# Shaping a nanobody against a DUF302 domain-containing protein

A phenylalanine sits among other aromatic residues on a helix near the C-terminus of our target, a DUF302 domain-containing protein. Nearby strands and loops add hydrophobic and charged side chains.

Target sequence: MEALDLLKRFDDLIKSIEIIEYNEEERVSKLKIRVLLFDNSILWVREVKIREKLIAYSYYWLRSNGKIIIGWDNAPHHREISTFPHHKHVGKNIEPSHETNLEDVLEFIHSFYFE

Starting nanobody: EVQLVESGGGLVQPGGSLTLSCAASGSDFDLFWDAWYRQAPGKKRELVAEILGDGSTRYMDSVKGRFTISRDNAKNSVYLQMNSLRAEDTAVYYCAAKTLNISGKPKRHWGQGTLVTVSS

In silico complex, binder last:
């Protein structure tokens, strides 16, 4: 599973990984993972792929108390955003964000802590 | 705009102690990460200690067991307790903080530094 191999590359960030849901049937995969980071913040990972193409994603980086730090997703609820359907939640705000994948999110978080 | 002001530096003998303070002001954003860096003459600035949003801490190897970073959220202040000081601890000490702006981009903030001199 590509997501797990990717997470292993960021083991300096990660305390534990919990797979909540994983389905792979023919050309469709669904994934939900809870990632506990080294500072007890949480990264929720949700992906739906069709023929290896990421169609729907949700990556929510939360404080230990559950408040959103940044949430990246492409749910088509914010048509006013210039990058529609791609957007991010920065705390309580909705901001433009280009299409994003799990590697981009992990690199962002890693850079925030270590660079 | 976040501003950081360090204080508490000075001259101390080897084996002595100092407490550095860093007061943060300005932004309404909660600070996620605070750190102390130091820079000795002719050397690169190096990370000494850091404290994260959940209170967890990390230290460079040479200061473990001697230095303690702490944070007082009510005062928006970060402290570095330095014990068992050695001549090699002589440096300008800088407070640093990382924040996320409204667009979710990280920004690092620095204070102006406070000089610590450890000399007999």
């Amino acid at each position: 599973m590509e997501a797990l191999d990717l997470l292993k590359r960021f083991d300096d960030l990660i305390k534990s990984i919990e797979i909540i849901e994983y389905n792979e049937e023919e050309r469709v995969s669904k994934l939900k993972i809870r990632v506990l980071l080294f500072d007890n913040s949480i990264l929720w990972v949700r992906e739906v792929k069709i023929r290896e193409k990421l169609i729907a994603y949700s990556y929510y980086w939360l404080r230990s108390n559950g408040k959103i730090i940044i949430g990246w997703d492409n749910a088509p609820h914010h048509r006013e955003i210039s990058t529609f359907p791609h957007h991010k939640h920065v705390g309580k705000n909705i901001e433009p964000s280009h299409e994003t994948n799990l590697e981009d999110v992990l690199e962002f978080i890693h850079s925030f802590y270590f660079e | 705009e976040v501003q950081l002001v360090e204080s508490g530096g000075g001259l101390v003998q080897p084996g002595g102690s100092l407490t550095l303070s860093c007061a943060a002001s300005g932004s309404d954003f909660d600070l996620f990460w605070d750190a102390w860096y130091r820079q000795a003459p002719g050397k690169k600035r190096e990370l000494v200690a850091e404290i994260l949003g959940d209170g967890s801490t990390r230290y460079m190897d040479s200061v473990k067991g001697r230095f303690t970073i702490s944070r007082d959220n009510a005062k928006n202040s970060v402290y570095l307790q330095m014990n068992s000081l050695r001549a090699e601890d002589t440096a300008v000490y800088y407070c640093a903080a990382k924040t996320l702006n409204i667009s979710g981009k990280p920004k690092r903030h620095w204070g102006q530094g406070t000089l610590v001199t450890v000399s007999s």

All structures and binding effects described here are computed predictions, not laboratory measurements. Numbering runs sequentially along each chain, without an antibody scheme.

That phenylalanine is target Phe112, initially touched by binder Phe32 from CDR1 and Lys98, Leu100 and Pro106 from CDR3. CDR2 lies against target Phe38, Asp39 and Asn40. Replacements are always in the binder, and each variant is compared with its parent, the best design so far.

## Variant 1

Do Leu52 to Ala, Arg58 to Asn and Ser103 to Arg make the binder stickier?

Prediction: No, far less sticky. In the parent, Leu52 and Arg58 rest against target Phe38, while the binder's Ser103 backbone hydrogen-bonds to target Lys88. The variant has no reliable placement. Shorter side chains may uncover the target's ring, but no replacement is tested alone.

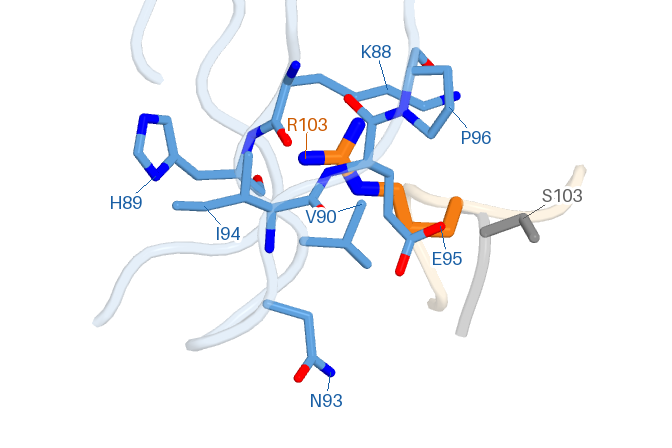
Ser103 to Arg is overlaid on the parent's pose, old side chain gray and new orange, with target Lys88, Val90 and Glu95 in blue. Only one of the repeated predictions is pictured each time, with dashes for its possible hydrogen bonds; the description keeps to bonds found in a majority of the models.

## Variant 2

True or false: Asp54 to Gln, Arg58 to Val and Gly104 to Tyr weaken binding.

Prediction: True, it becomes much weaker. Binder Asp54 originally hydrogen-bonds to target Asn40, binder Arg58 covers target Phe38, and binder Gly104 grazes target Ile70, Val90 and Phe108. No dependable pose remains, perhaps because tyrosine needs more room than glycine.

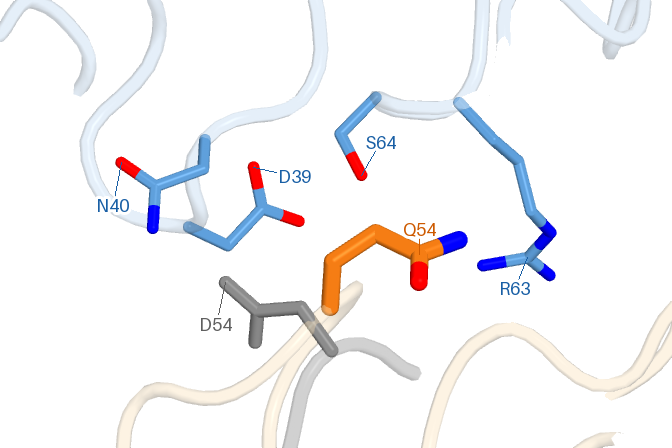
Asp54 to Gln appears with target Asp39, Asn40, Arg63 and Ser64.

## Variant 3

Are Thr99 to Leu, Ile102 to Asn and Gly104 to Leu tolerated without loss of affinity?

Prediction: No, much affinity is lost. The original residues only brush the target, yet the variant cannot be placed with confidence. Crowding at binder position 104 is again plausible: a light contact need not mean spare space.

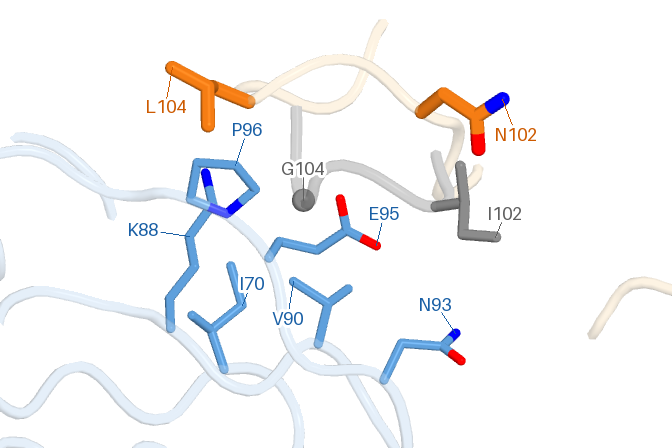
Ile102 to Asn and Gly104 to Leu are overlaid on the parent's pose near target Ile70, Val90 and Asn93.

## Variant 4

I need a binder at least as good as the parent. Do Gly55 to Ile, Ser103 to Gln and Arg108 to His clear that bar?

Prediction: Yes, and they far surpass it. Where glycine has no steady contact, binder Ile55 packs against target Asp39 and Asn40. Binder Gln103 keeps the backbone bond to target Lys88, while binder His108 gives up arginine's bond to the target Glu115 backbone.

Elsewhere, binder Phe32 gains target Trp61 and Tyr113, and binder Asp30 forms a salt bridge with target Lys67. Binder Leu52 and Asp54 leave target Asp39, and the latter's bond to target Asn40 goes too. Added packing may outweigh these losses, though the credit cannot be divided. All three replacements carry forward.

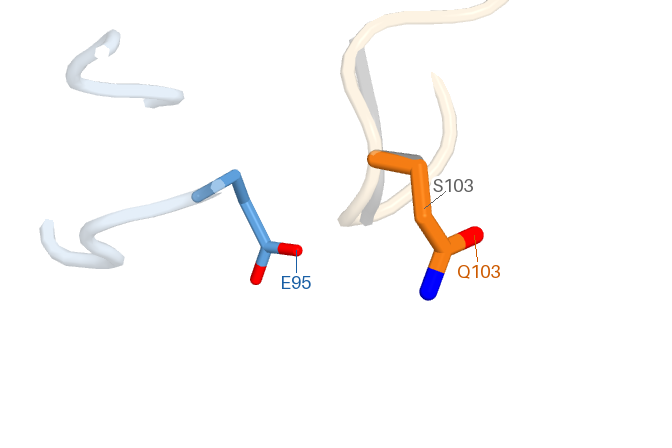
Ser103 to Gln appears with target Glu95.

## Variant 5

Is binding lower or higher after Ile102 to Tyr, Gly104 to Trp and His108 to Asn?

Prediction: Much lower. In the parent, Ile102 and Gly104 skim target Val90, and binder His108 skims target Glu115. The variant finds no convincing pose, which suggests that the new rings may not fit.

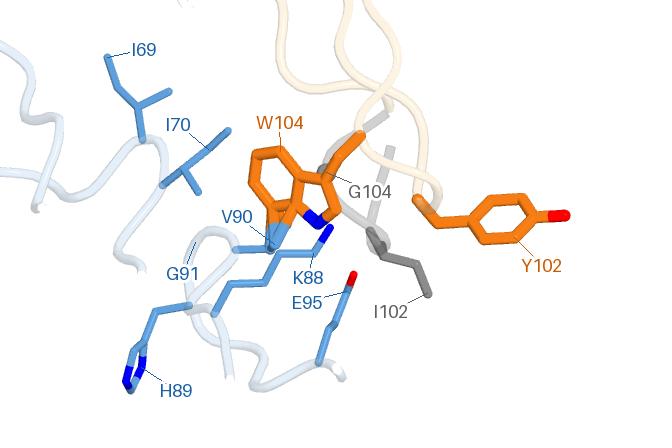
Gly104 to Trp and Ile102 to Tyr appear with target Ile70, Val90 and Glu95.

## Variant 6

How do Phe32 to Pro and Thr57 to Lys affect recognition of the target?

Prediction: Recognition suffers. Binder Phe32 nestles among target Trp61, Arg63, Ile69, Phe112 and Tyr113, of which proline keeps only Phe112. Binder position 57 has no steady contact either way. Binder Asp30 gains a salt bridge to target Arg63, apparently too little to replace the ring.

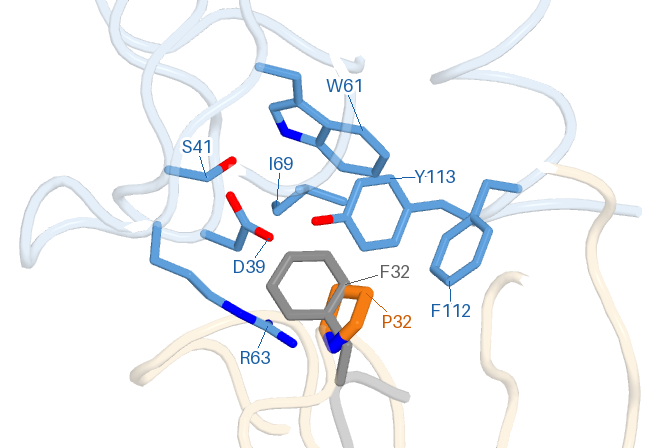
Phe32 to Pro appears with target Trp61, Arg63, Phe112 and Tyr113.

## Variant 7

Do Asp30 to Ala and Thr99 to Trp make the binder stickier?

Prediction: No, far less sticky. Alanine cannot form binder Asp30's salt bridge with target Lys67, and tryptophan adds bulk where binder Thr99 just reaches target Phe112. Either could explain why no trustworthy complex emerges.

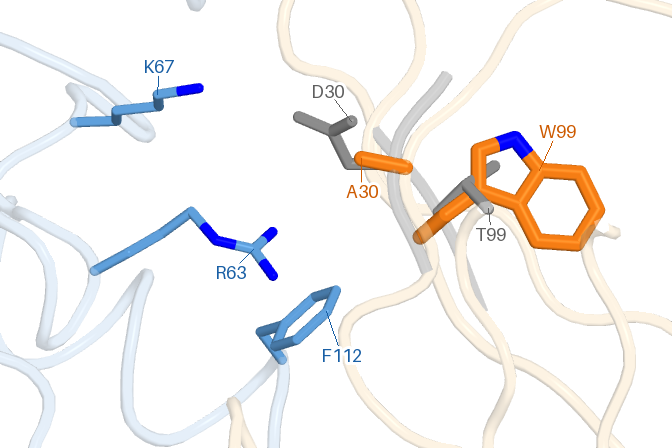
Asp30 to Ala and Thr99 to Trp appear with target Arg63, Lys67 and Phe112.

## Variant 8

True or false: Ile55 to Tyr and Thr99 to Ile weaken binding.

Prediction: True, it becomes weaker. Binder Tyr55 keeps target Asn40 but loses target Asp39, and binder Ile99 lacks threonine's faint touch on target Phe112. Binder Leu52 and Ser56 also leave target Phe38, and binder Leu100 leaves target Phe108, suggesting a poorer fit in both loops.

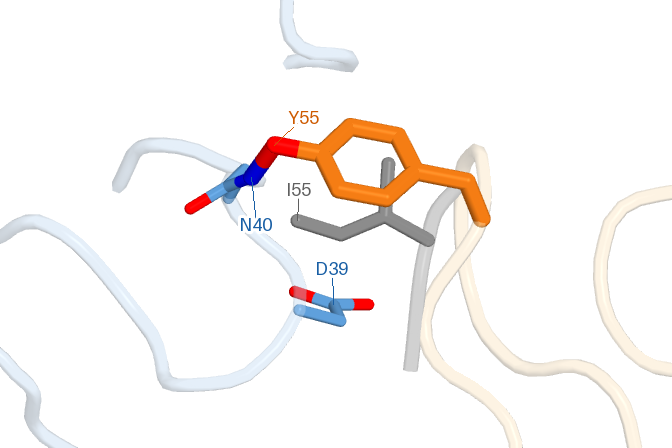
Ile55 to Tyr appears with target Asp39 and Asn40.

## Variant 9

Are Phe29 to Val, Phe32 to Pro and Thr99 to Gly tolerated without loss of affinity?

Prediction: Yes, with affinity about unchanged. Proline again keeps only target Phe112, which binder Gly99 grazes as threonine does. Binder position 29 has no steady contact before or after. Binder Asp28 takes over the salt bridge to target Lys67, while binder Asp30 turns to target Arg63 and Asn65. These polar contacts may offset the missing ring. The parent stays.

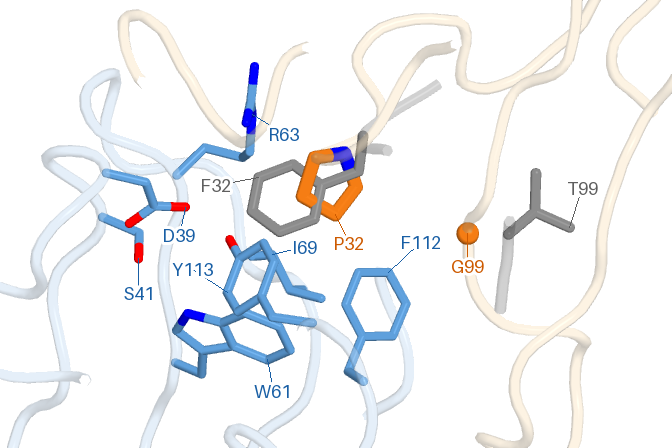
Phe32 to Pro and Thr99 to Gly appear with target Trp61, Arg63 and Phe112.

## Variant 10

Does a variant with Phe32 to Glu and Thr99 to Val at least match the parent?

Prediction: No, it falls short. Binder Glu32 forms a salt bridge with target Arg63, but loses target Trp61 and Tyr113 and sits near the negative charge of target Asp39. Binder Val99 has no lasting contact. Repulsion and lost aromatic packing may cost more than the bridge returns.

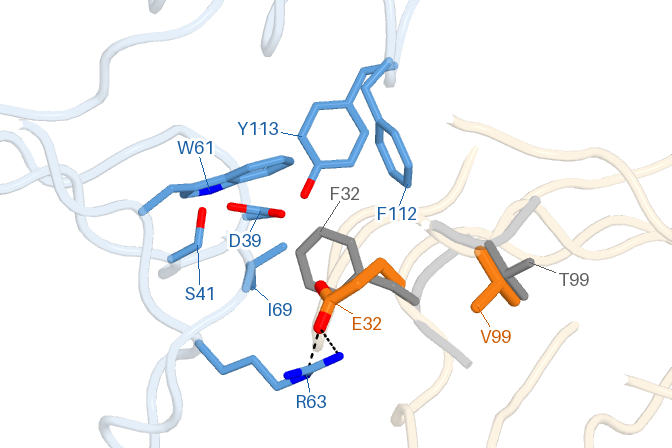
Phe32 to Glu and Thr99 to Val appear with target Asp39, Arg63 and Phe112.

## Variant 11

Is binding lower or higher after Phe32 to Pro and Gln103 to Arg?

Prediction: Much lower. Proline sheds most of the ring's packing, and binder Asp54 loses a salt bridge to target Arg63. Binder Arg103 retains the backbone bond to target Lys88, so the contacts do not clearly explain the size of the drop.

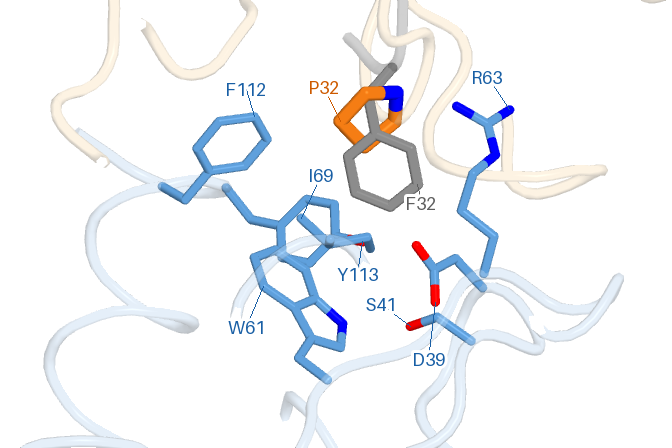
Phe32 to Pro appears with target Trp61, Ile69 and Phe112.

## Variant 12

What happens to recognition after Asp54 to Glu, Lys98 to Arg and Leu100 to Val?

Prediction: Recognition suffers greatly. Binder Glu54 still hydrogen-bonds to target Ser64 but loses the salt bridge to target Arg63. Binder Arg98 holds target Phe112 but drops the bond to the target Glu115 backbone. The shorter binder Val100 no longer reaches target Phe108. Each replacement preserves chemical class, so length and shape probably matter.

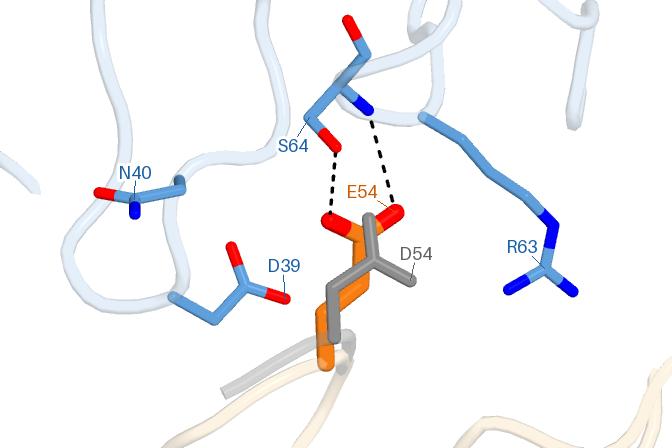
Asp54 to Glu appears with target Arg63 and Ser64.

## Variant 13

Do Leu100 to Asp and Pro106 to Ser make the binder stickier?

Prediction: No, far less sticky. Both original residues lie against target Phe108 and Phe112, and the leucine also meets target Ile70. The variant has no reliable pose. Burying a charge on this greasy surface is probably costly, because aspartate must give up its water.

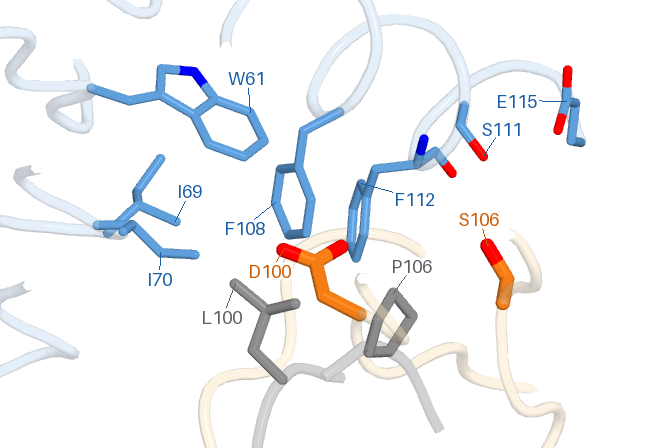
Leu100 to Asp and Pro106 to Ser are overlaid on the parent's pose near target Ile70, Phe108 and Phe112.

## Variant 14

True or false: Gly53 to His and Lys98 to Ile weaken binding.

Prediction: True, it becomes much weaker. Binder Lys98 lies along target Phe112 and hydrogen-bonds to the target backbone at Phe112 and Glu115, bonds an isoleucine side chain cannot make. Histidine may also crowd target Asp39 and Tyr113, which binder Gly53 lightly touches. The variant's placement is uncertain.

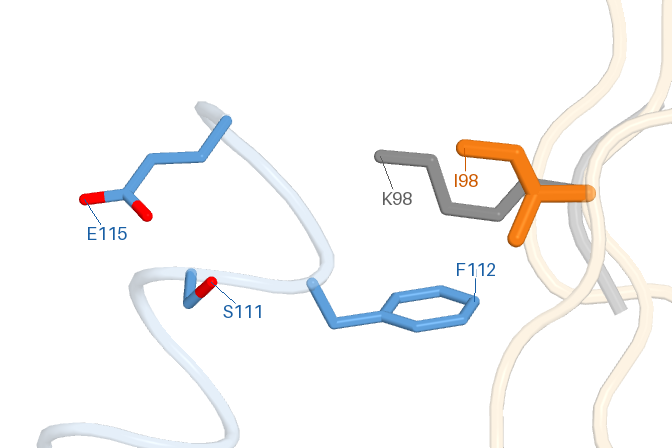
Lys98 to Ile is overlaid on the parent's pose near target Ser111, Phe112 and Glu115.

## Variant 15

Are Phe29 to Val and Leu52 to Lys tolerated without loss of affinity?

Prediction: Yes, and affinity even improves. Binder Lys52 preserves leucine's packing against target Phe38 and Tyr113 and adds a hydrogen bond to the latter's backbone. A long carbon chain with a polar tip seems to suit both jobs. Binder Asp30 also gains a salt bridge to target Arg63. Binder Val29, like phenylalanine, has no steady contact but could help indirectly. Both replacements carry forward.

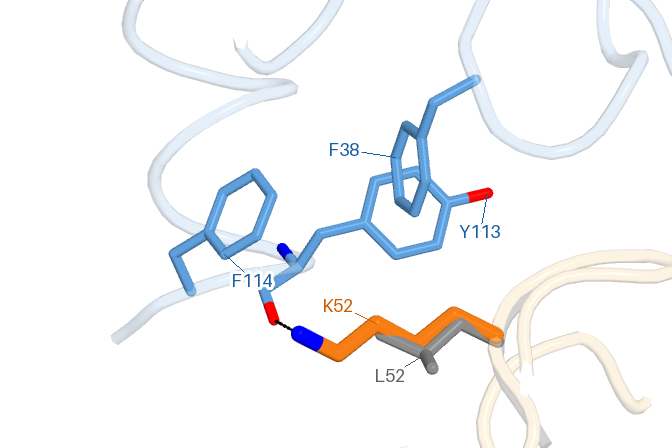
Leu52 to Lys appears with target Phe38, Tyr113 and Phe114.

## Variant 16

Does a variant with Phe32 to Pro, Ser56 to Thr and Ile102 to Ser at least match the parent?

Prediction: No, it falls short. Binder Thr56 keeps serine's packing against target Phe38 and adds a bond to its backbone. However, proline loses target Trp61, Arg63 and Ile69, and binder Ser102 only brushes target Asn93, where isoleucine packs. The losses may mask any benefit from threonine.

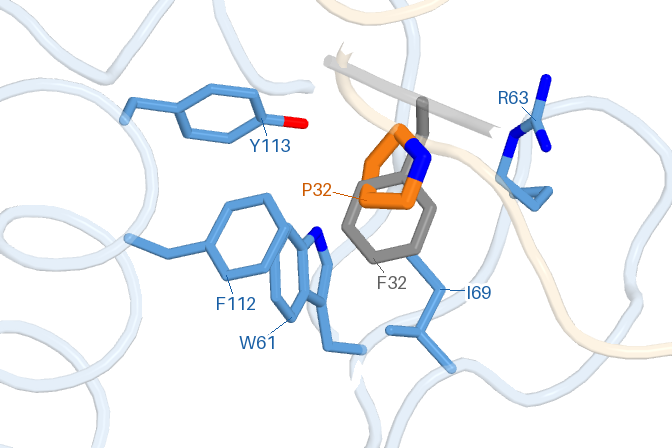
Phe32 to Pro appears with target Trp61, Arg63, Ile69 and Phe112.

## The resulting design

Variant 15 is the overall best, predicted to bind far better than the start, with a confidently modelled interface. It carries Phe29 to Val, Leu52 to Lys, Gly55 to Ile, Ser103 to Gln and Arg108 to His.

Final sequence: EVQLVESGGGLVQPGGSLTLSCAASGSDVDLFWDAWYRQAPGKKRELVAEIKGDISTRYMDSVKGRFTISRDNAKNSVYLQMNSLRAEDTAVYYCAAKTLNIQGKPKHHWGQGTLVTVSS

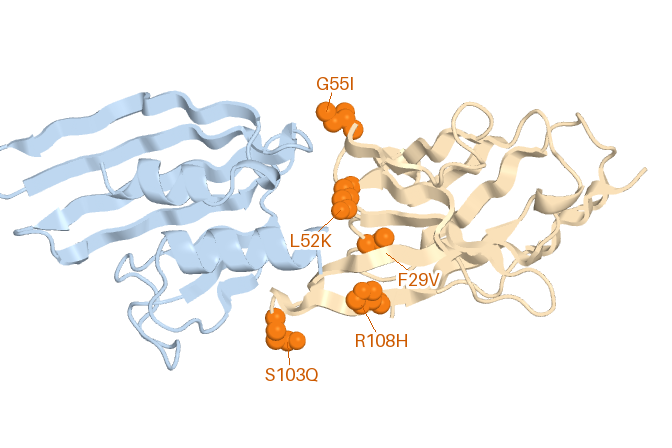
The final complex shows the target in pale blue, the binder in pale orange and side chains that differ from the start as orange spheres.

## What this target wants

The predictions favor hydrophobic packing around target Phe112, supplied by the binder's aromatic Phe32, full-length Leu100 and Pro106, with help from Trp33. They also favor binder lysines at 52 and 98, which lie against aromatic rings while bonding to the target backbone. Around this core, binder Asp30 and Asp54 pair with target Arg63, binder Ile55 covers target Asp39 and Asn40, and the binder backbone at 103 holds target Lys88.

Because replacements come in groups, the warnings are inferences. The predictions disfavor bulk at binder positions 53, 99 and 104, charge or a shorter chain at 100, and arginine at 103. Removing the ring at binder position 32 at best breaks even, even when new salt bridges appear.